Nanobody substitutions against a DUF2019 domain-containing protein

The target is a DUF2019 domain-containing protein from Aurantimonas sp. CSK15Z-1: MTTQPLISLTLQELVAEFVEVSLQQERAERLLEQSKINRAVRRRFEIRDELKCRDGDQRRMLRDLYDHPSSQVQLNAASSTLFHFPEEARQKIEYLSRWEVGLVALEARTLLSALDKRGWVPT

The starting nanobody, numbered sequentially along its chain, is: EVQLVESGGGVVQPGGSLRLSCVASRIAFAQFFEAWYRQTPGNQRDWLATIMWWPTTSYADSVKGRFTVSRDNAKNTVYLQMNSLRPEDTALYYCRDNGGQYWGQGTLVTVSS

This is the structural model for those sequences.
């Protein structure tokens, strides 16, 4: 994880850091390292929020990650871009819910259930 | 950021009951999706139950009929009521924010005679 302030990173560096912390989350979950999981997730949301604050809401750049080799990166990217690409992000989440296993598949199914209920809307 | 704190674990005899609590801080609780998991040494975490903000609950087959998840929005708390406990239910129990993917630190449940 970088210790630089996020405001000093370029958009490409923010996307790269999003991938890095998603991989750290994946590794920490496999190793059951609770504090490392939460630290990676917290950092990921900080990166998402920084991207949201950049001109034009640059979270849309995370769409490029829908085909990343890591299913954790794919899920994190799709869930972070539901507002921008509601159909395409949902299709990725549906794929993960059907063809993946473990926490990624469970979270994907949970997100689909939430999207299907009235009153939950991605922002 | 989300902080999740589990409590209510302890030692109980087979056939007994326990109620676990998960308190979430600093987030609008009404938009929270909470799930309960458990983990035994050397094994992956098993999903047990999920509660959505609007009244949908779901359960793993292994606990259906014995465990009930509920929420108290005024207290920002999700509960897991565990009845008819068995030695196989001995585990570290975690709550998880399914929307944010955060985990609590866990509460230990031991079912033994």
């Amino acid at each position: 994880m970088t210790t630089q302030p996020l405001i000093s990173l370029t958009l490409q560096e923010l996307v790269a850091e999003f991938v890095e912390v998603s991989l750290q989350q994946e590794r920490a979950e496999r190793l059951l390292e609770q504090s490392k999981i939460n630290r990676a997730v917290r950092r990921r949301f900080e990166i998402r929020d920084e991207l949201k604050c950049r001109d034009g809401d640059q979270r849309r750049m995370l769409r490029d990650l829908y085909d990343h080799p890591s299913s954790q990166v794919q899920l994190n990217a799709a869930s972070s871009t539901l507002f921008h690409f509601p159909e395409e992000a949902r299709q990725k989440i549906e794929y993960l819910s059907r063809w993946e296993v473990g926490l990624v598949a469970l979270e994907a199914r949970t997100l689909l259930s939430a999207l299907d209920k009235r009153g939950w809307v991605p922002t | 950021e989300v902080q999740l704190v589990e409590s209510g674990g302890g030692v109980v005899q087979p056939g007994g009951s326990l109620r676990l609590s998960c308190v979430a801080s600093r987030i609008a609780f009404a938009q929270f999706f909470e799930a309960w998991y458990r983990q035994t040494p050397g094994n992956q975490r098993d999903w047990l139950a999920t509660i959505m903000w609007w009244p949908t609950t779901s359960y793993a087959d292994s606990v259906k009929g014995r465990f009930t998840v509920s929420r108290d929005n005024a207290k920002n708390t999700v509960y897991l009521q565990m009845n008819s406990l068995r030695p196989e239910d001995t585990a570290l129990y975690y709550c998880r924010d399914n929307g944010g993917q955060y985990w609590g630190q866990g509460t230990l449940v031991t079912v033994s005679s």

All structures and binding outcomes here are computed predictions, and none comes from an experiment.

1. What do F33I, T56R, N98Y and Y102M do together, when the nanobody's F33 lies against target A114 and W120, T56 and N98 only graze the target, and Y102 covers target N38, V41, R42 and F45? Prediction: The candidate is inferior by the score. I33 shifts to target T110, Y98 meets L106 and T110, and M102 misses F45. Lost aromatic packing may outweigh the gains.

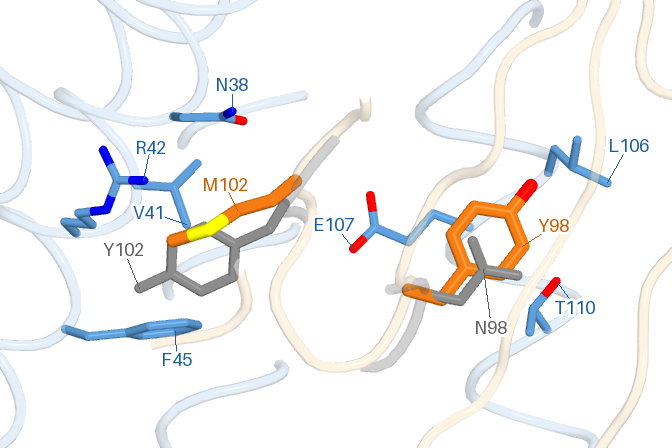
Y102M and N98Y near target F45, L106 and T110, with old side chains gray, new ones orange and target residues blue. Throughout, dashed lines are the polar contacts of just the one model drawn; the text goes by what most predictions agree on, which may be fewer bonds.

2. How does F33Y, N98I, G100S and Q101L fare, given that F33 touches target A114 and W120, N98 and G100 make faint contact, and Q101 hydrogen-bonds to target Q25, R44 and N76? Prediction: It comes out far behind, with no reliable placement on the target. Leucine cannot make glutamine's side-chain hydrogen bonds, which is one possible cause.

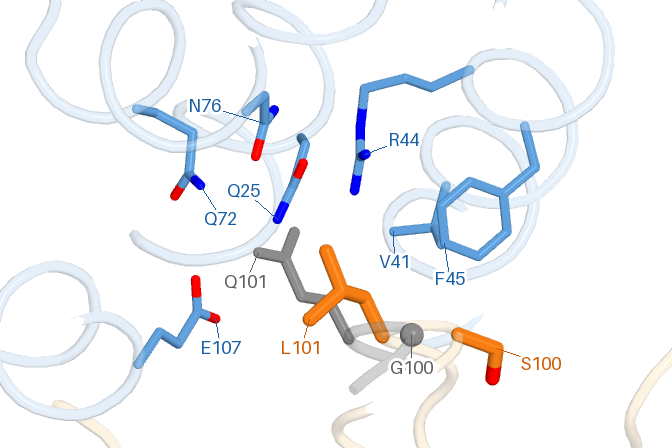
Q101L and G100S near target Q25, R44, F45 and N76.

3. What follows from F33Q alone, which replaces the CDR1 ring resting on target A114 and W120? Prediction: This candidate is predicted to bind worse. Q33 lies against target T110, while nanobody Q31 picks up W120. A polar amide probably suits this nonpolar patch less well than phenylalanine.

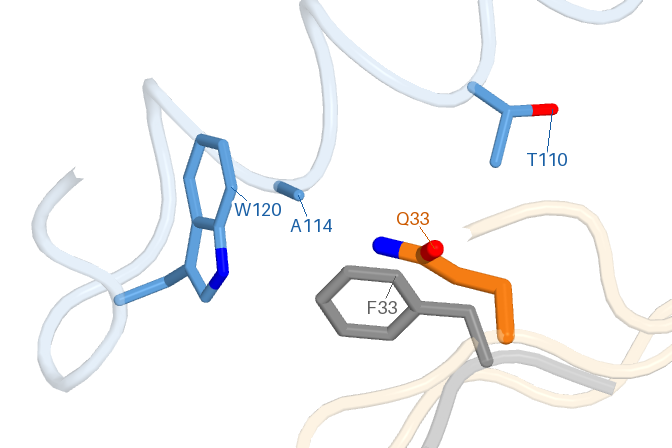
F33Q with target T110, A114 and W120.

4. What about G100T, at a CDR3 glycine that just brushes target V41 and F45? Prediction: It is superior by the score and becomes the baseline. T100 settles against target F45, although nanobody G104 loses its backbone hydrogen bond to Q34. Threonine likely fills space beside the ring that glycine leaves empty, and may also stiffen the loop.

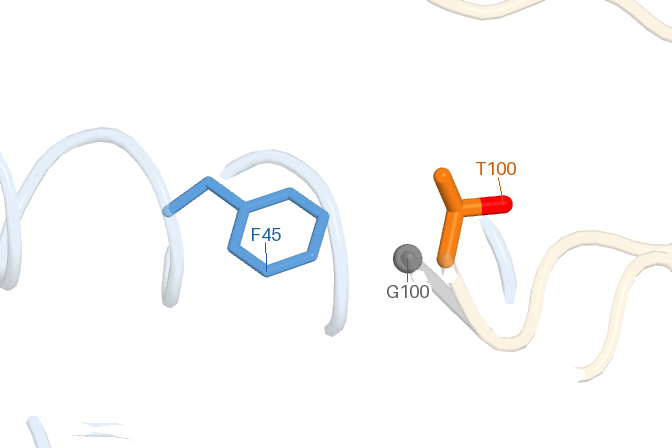
G100T beside target F45.

5. Do W54D and N98A matter, where W54 leans on target S113 and K117, and N98 skims L106, E107 and T110? Prediction: The candidate is about level with the baseline, which stays. D54 forms a salt bridge with target K117, and A98 only grazes T110. The charge pair may simply offset the lost tryptophan packing.

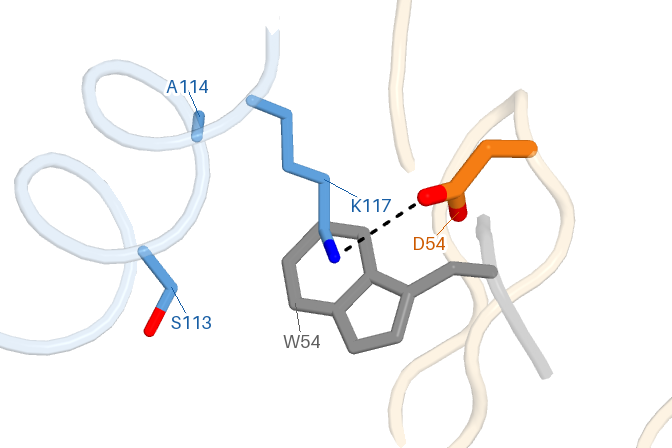
W54D with target S113, A114 and K117.

6. What happens with N98E and G99S, when both original residues are in light contact with target E107? Prediction: The score is essentially unchanged, and neither is kept. E98 puts a negative charge near target E107, and S99 finds no lasting partner. The lack of a clear penalty suggests that position 98 is peripheral.

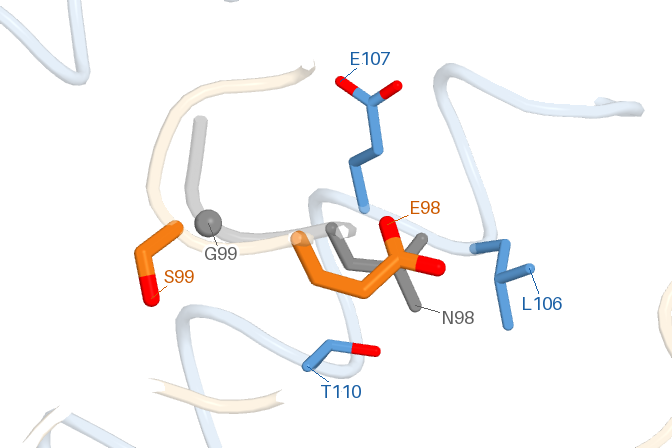
N98E and G99S near target L106, E107 and T110.

7. How does F33Y, G99D, T100S and Y102H compare, with F33 now on target T110 and A114, G99 grazing E107, and both T100 and Y102 against F45? Prediction: It is predicted to bind much worse. Y33 keeps the same partners, but S100 and D99 only brush target F45 and H102 leaves it. Nanobody R96 also loses a salt bridge to E29, and Q101 its hydrogen bond to Q25. A more polar CDR3 may fit poorly around F45.

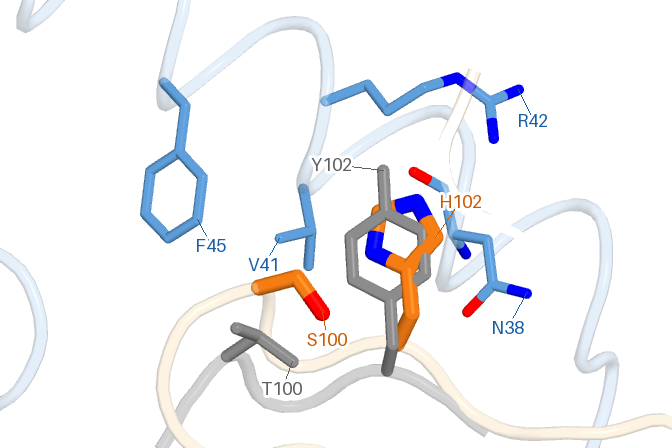
Y102H and T100S with target N38, V41, R42 and F45.

8. What comes of F33T, T100P, Q101K and Y102K, where F33 touches target T110 and A114, T100 meets F45, Q101 bonds to Q25 and R44, and Y102 spans N38, V41, R42 and F45? Prediction: The candidate falls far behind, and its position on the target is uncertain. Lysines near target R42 and R44 could be repelled, and proline could distort the loop, but these effects cannot be separated.

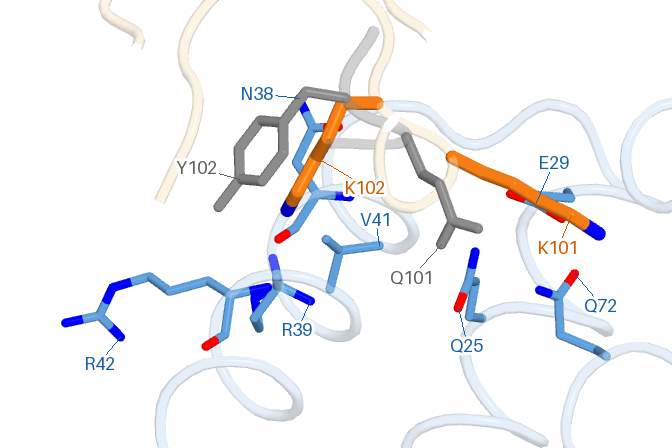
Q101K and Y102K, overlaid on the baseline's pose, near target Q25, E29, V41 and R42.

9. What is the effect of M52Y and W54D in CDR2, when M52 has no consistent partner and W54 rests on target S113 and K117? Prediction: The pair comes out ahead and is carried forward. Y52 stretches across target T110, S113, A114 and K117, while D54 forms a salt bridge with K117 and nanobody T56 hydrogen-bonds to it. Since W54D made little difference alongside N98A, the ring's broad packing plausibly contributes, though M52Y is not tested alone.

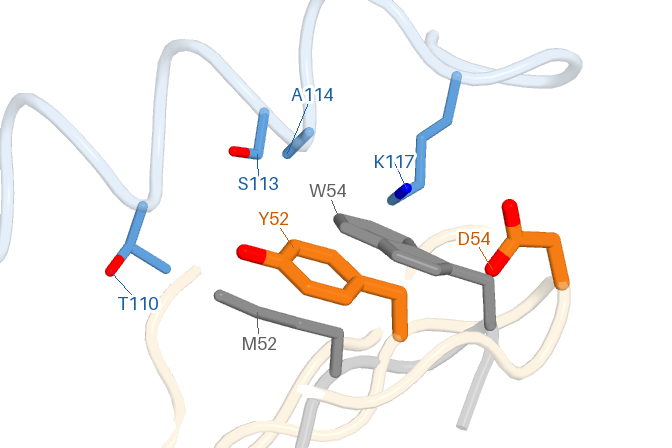
M52Y and W54D with target T110, S113, A114 and K117.

10. How do F33V, T56S, N98S and G99L fare, given that F33 touches target T110 and A114, T56 bonds to K117, N98 meets T110, and G99 skims F45? Prediction: This candidate is predicted to bind better and is the new baseline. L99 reaches target W120 and S56 retains the K117 bond, while V33 and S98 touch only lightly. New hydrophobic packing on W120 may make up for the smaller residue at 33.

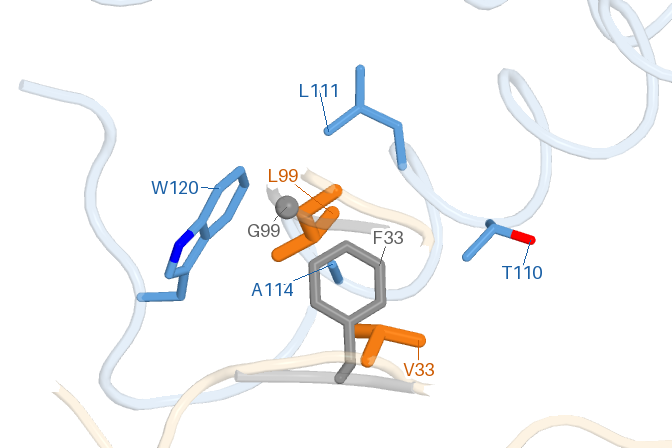
F33V and G99L with target T110, L111, A114 and W120.

11. What about Q31E, S56A, R96S and Y102L, where Q31 bonds to the backbone of target G119, S56 bonds to K117, R96 pairs with E29 and E107, and Y102 reaches F45? Prediction: The combination is inferior by the score. E31 and A56 lose those hydrogen bonds, S96 makes no stable contact, and L102 falls short of F45. CDR2 also slips from target K117 toward R118. Any of these losses could contribute.

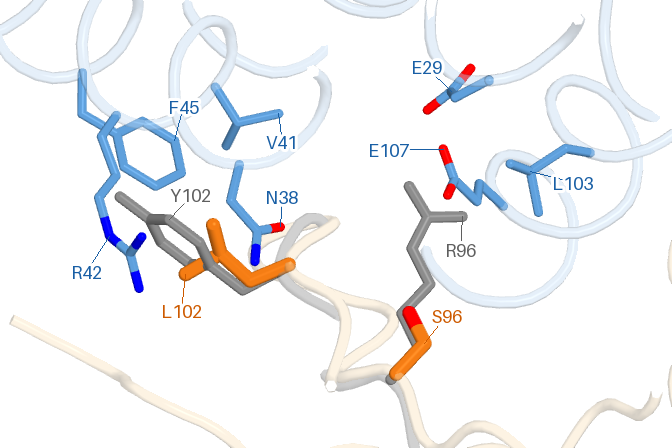
Y102L and R96S with target E29, F45, L103 and E107.

12. What do W53P and Q101G do, when W53 lies against target A114, K117 and W120, and Q101 hydrogen-bonds to Q25, R44, N76 and E107? Prediction: The candidate comes out behind. P53 touches target G119 instead, and G101 has no side chain to sustain the polar network. Both aromatic packing and hydrogen bonding are lost, so the cost may be shared.

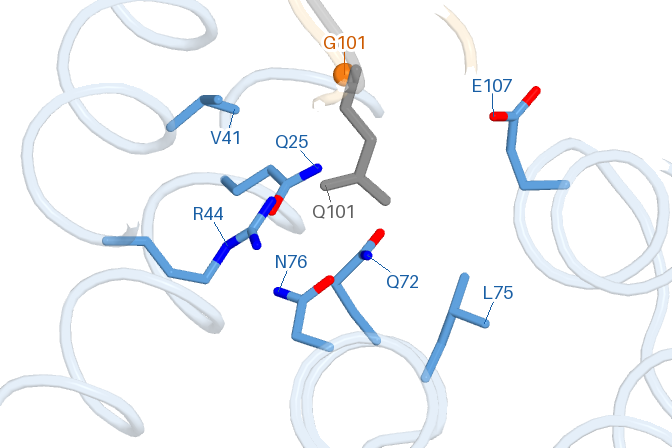
Q101G with target Q25, R44, N76 and E107.

13. Does Y52F matter, removing the hydroxyl from a ring that rests on target T110, S113 and K117? Prediction: The two designs are roughly tied, and Y52 stays. F52 keeps those partners and also touches target A114. The ring, more than the hydroxyl, appears to do the work here.

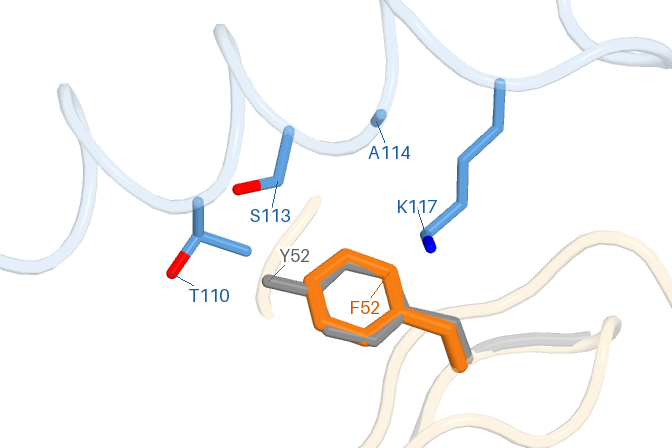
Y52F with target T110, S113, A114 and K117.

14. How does S56G, R96W, Q101N and Y102D compare, given S56's bond to target K117, R96's salt bridges to E29 and E107, Q101's polar network, and Y102's packing from N38 to F45? Prediction: It is far inferior by the score, and no dependable binding geometry emerges. Removing the arginine's charge, shortening the amide and replacing a ring with an acid probably disturbs too much of CDR3 at once.

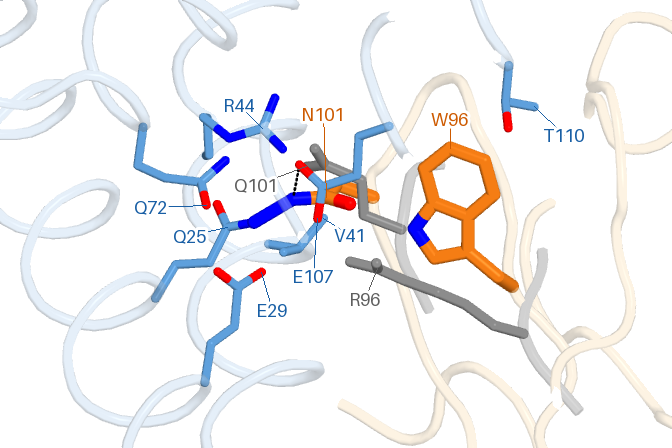
Q101N and R96W near target Q25, E29, R44 and E107.

15. What results from D54E and L99F, where D54 pairs with target K117 and L99 lies against W120? Prediction: The candidate is predicted to bind worse. E54 preserves the salt bridge and F99 touches target A114 as well as W120, but nanobody T100 and Y102 both lose F45. The larger ring may pull CDR3 out of position, although a role for E54 is not excluded.

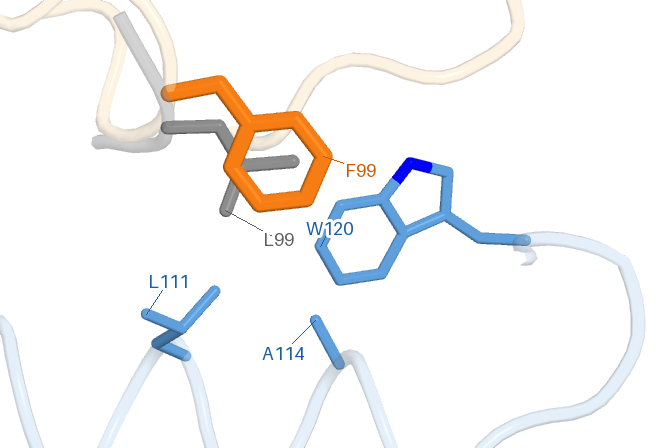
L99F with target L111, A114 and W120.

16. What happens with Y52S, S56T, R96F and L99N, when Y52 covers target T110, S113 and K117, S56 bonds to K117, R96 pairs with E29 and E107, and L99 meets W120? Prediction: It comes out far behind, and the nanobody shifts on the target. T56 still bonds to K117, but S52 retains only that residue, F96 lies against E107 and T110 without salt bridges, and N99 leaves W120. Losing charge pairing and packing together likely explains the shift.

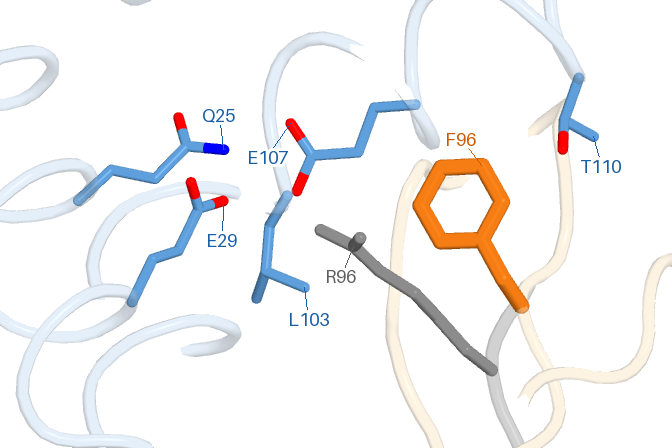
R96F with target Q25, E29, L103, E107 and T110.

The best design is candidate 10, which carries F33V, M52Y, W54D, T56S, N98S, G99L and G100T. It is predicted to bind far better than the start, with a confidently modelled interface: EVQLVESGGGVVQPGGSLRLSCVASRIAFAQFVEAWYRQTPGNQRDWLATIYWDPSTSYADSVKGRFTVSRDNAKNTVYLQMNSLRPEDTALYYCRDSLTQYWGQGTLVTVSS

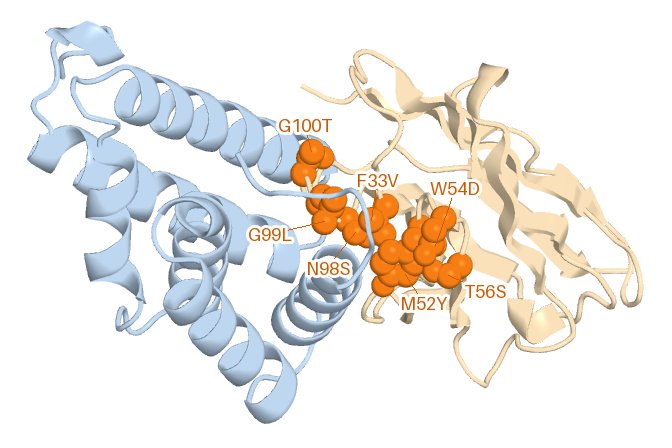
The final complex, with the target pale blue, the nanobody pale orange and side chains that differ from the start as orange spheres.

For this target, the predictions favor a CDR3 that combines polar anchors with close packing. Nanobody R96 supplies a positive charge for target E29 and E107, and Q101 a long amide for Q25, R44, N76 and E107. T100 and aromatic Y102 cover target F45, while aliphatic L99 meets W120. Among these, only T100 is supported by a substitution made alone.

In CDR2, they favor tyrosine or phenylalanine at 52 along target T110 to K117, with W53 against A114 and W120. Target K117 accepts an acid at 54 and a small hydroxyl side chain at 56. In CDR1, Q31 bonds to the target's G119 backbone. The framework, never varied, also contributes: Y37 and W47 meet target L106, R45 and W103 meet Q34, and E1 pairs with R42.

The predictions discourage glutamine at 33 and combinations that replace R96, Q101 or Y102, all of which come out behind. Position 98 seems more forgiving. Extra bulk is best avoided where it costs the packing on target F45.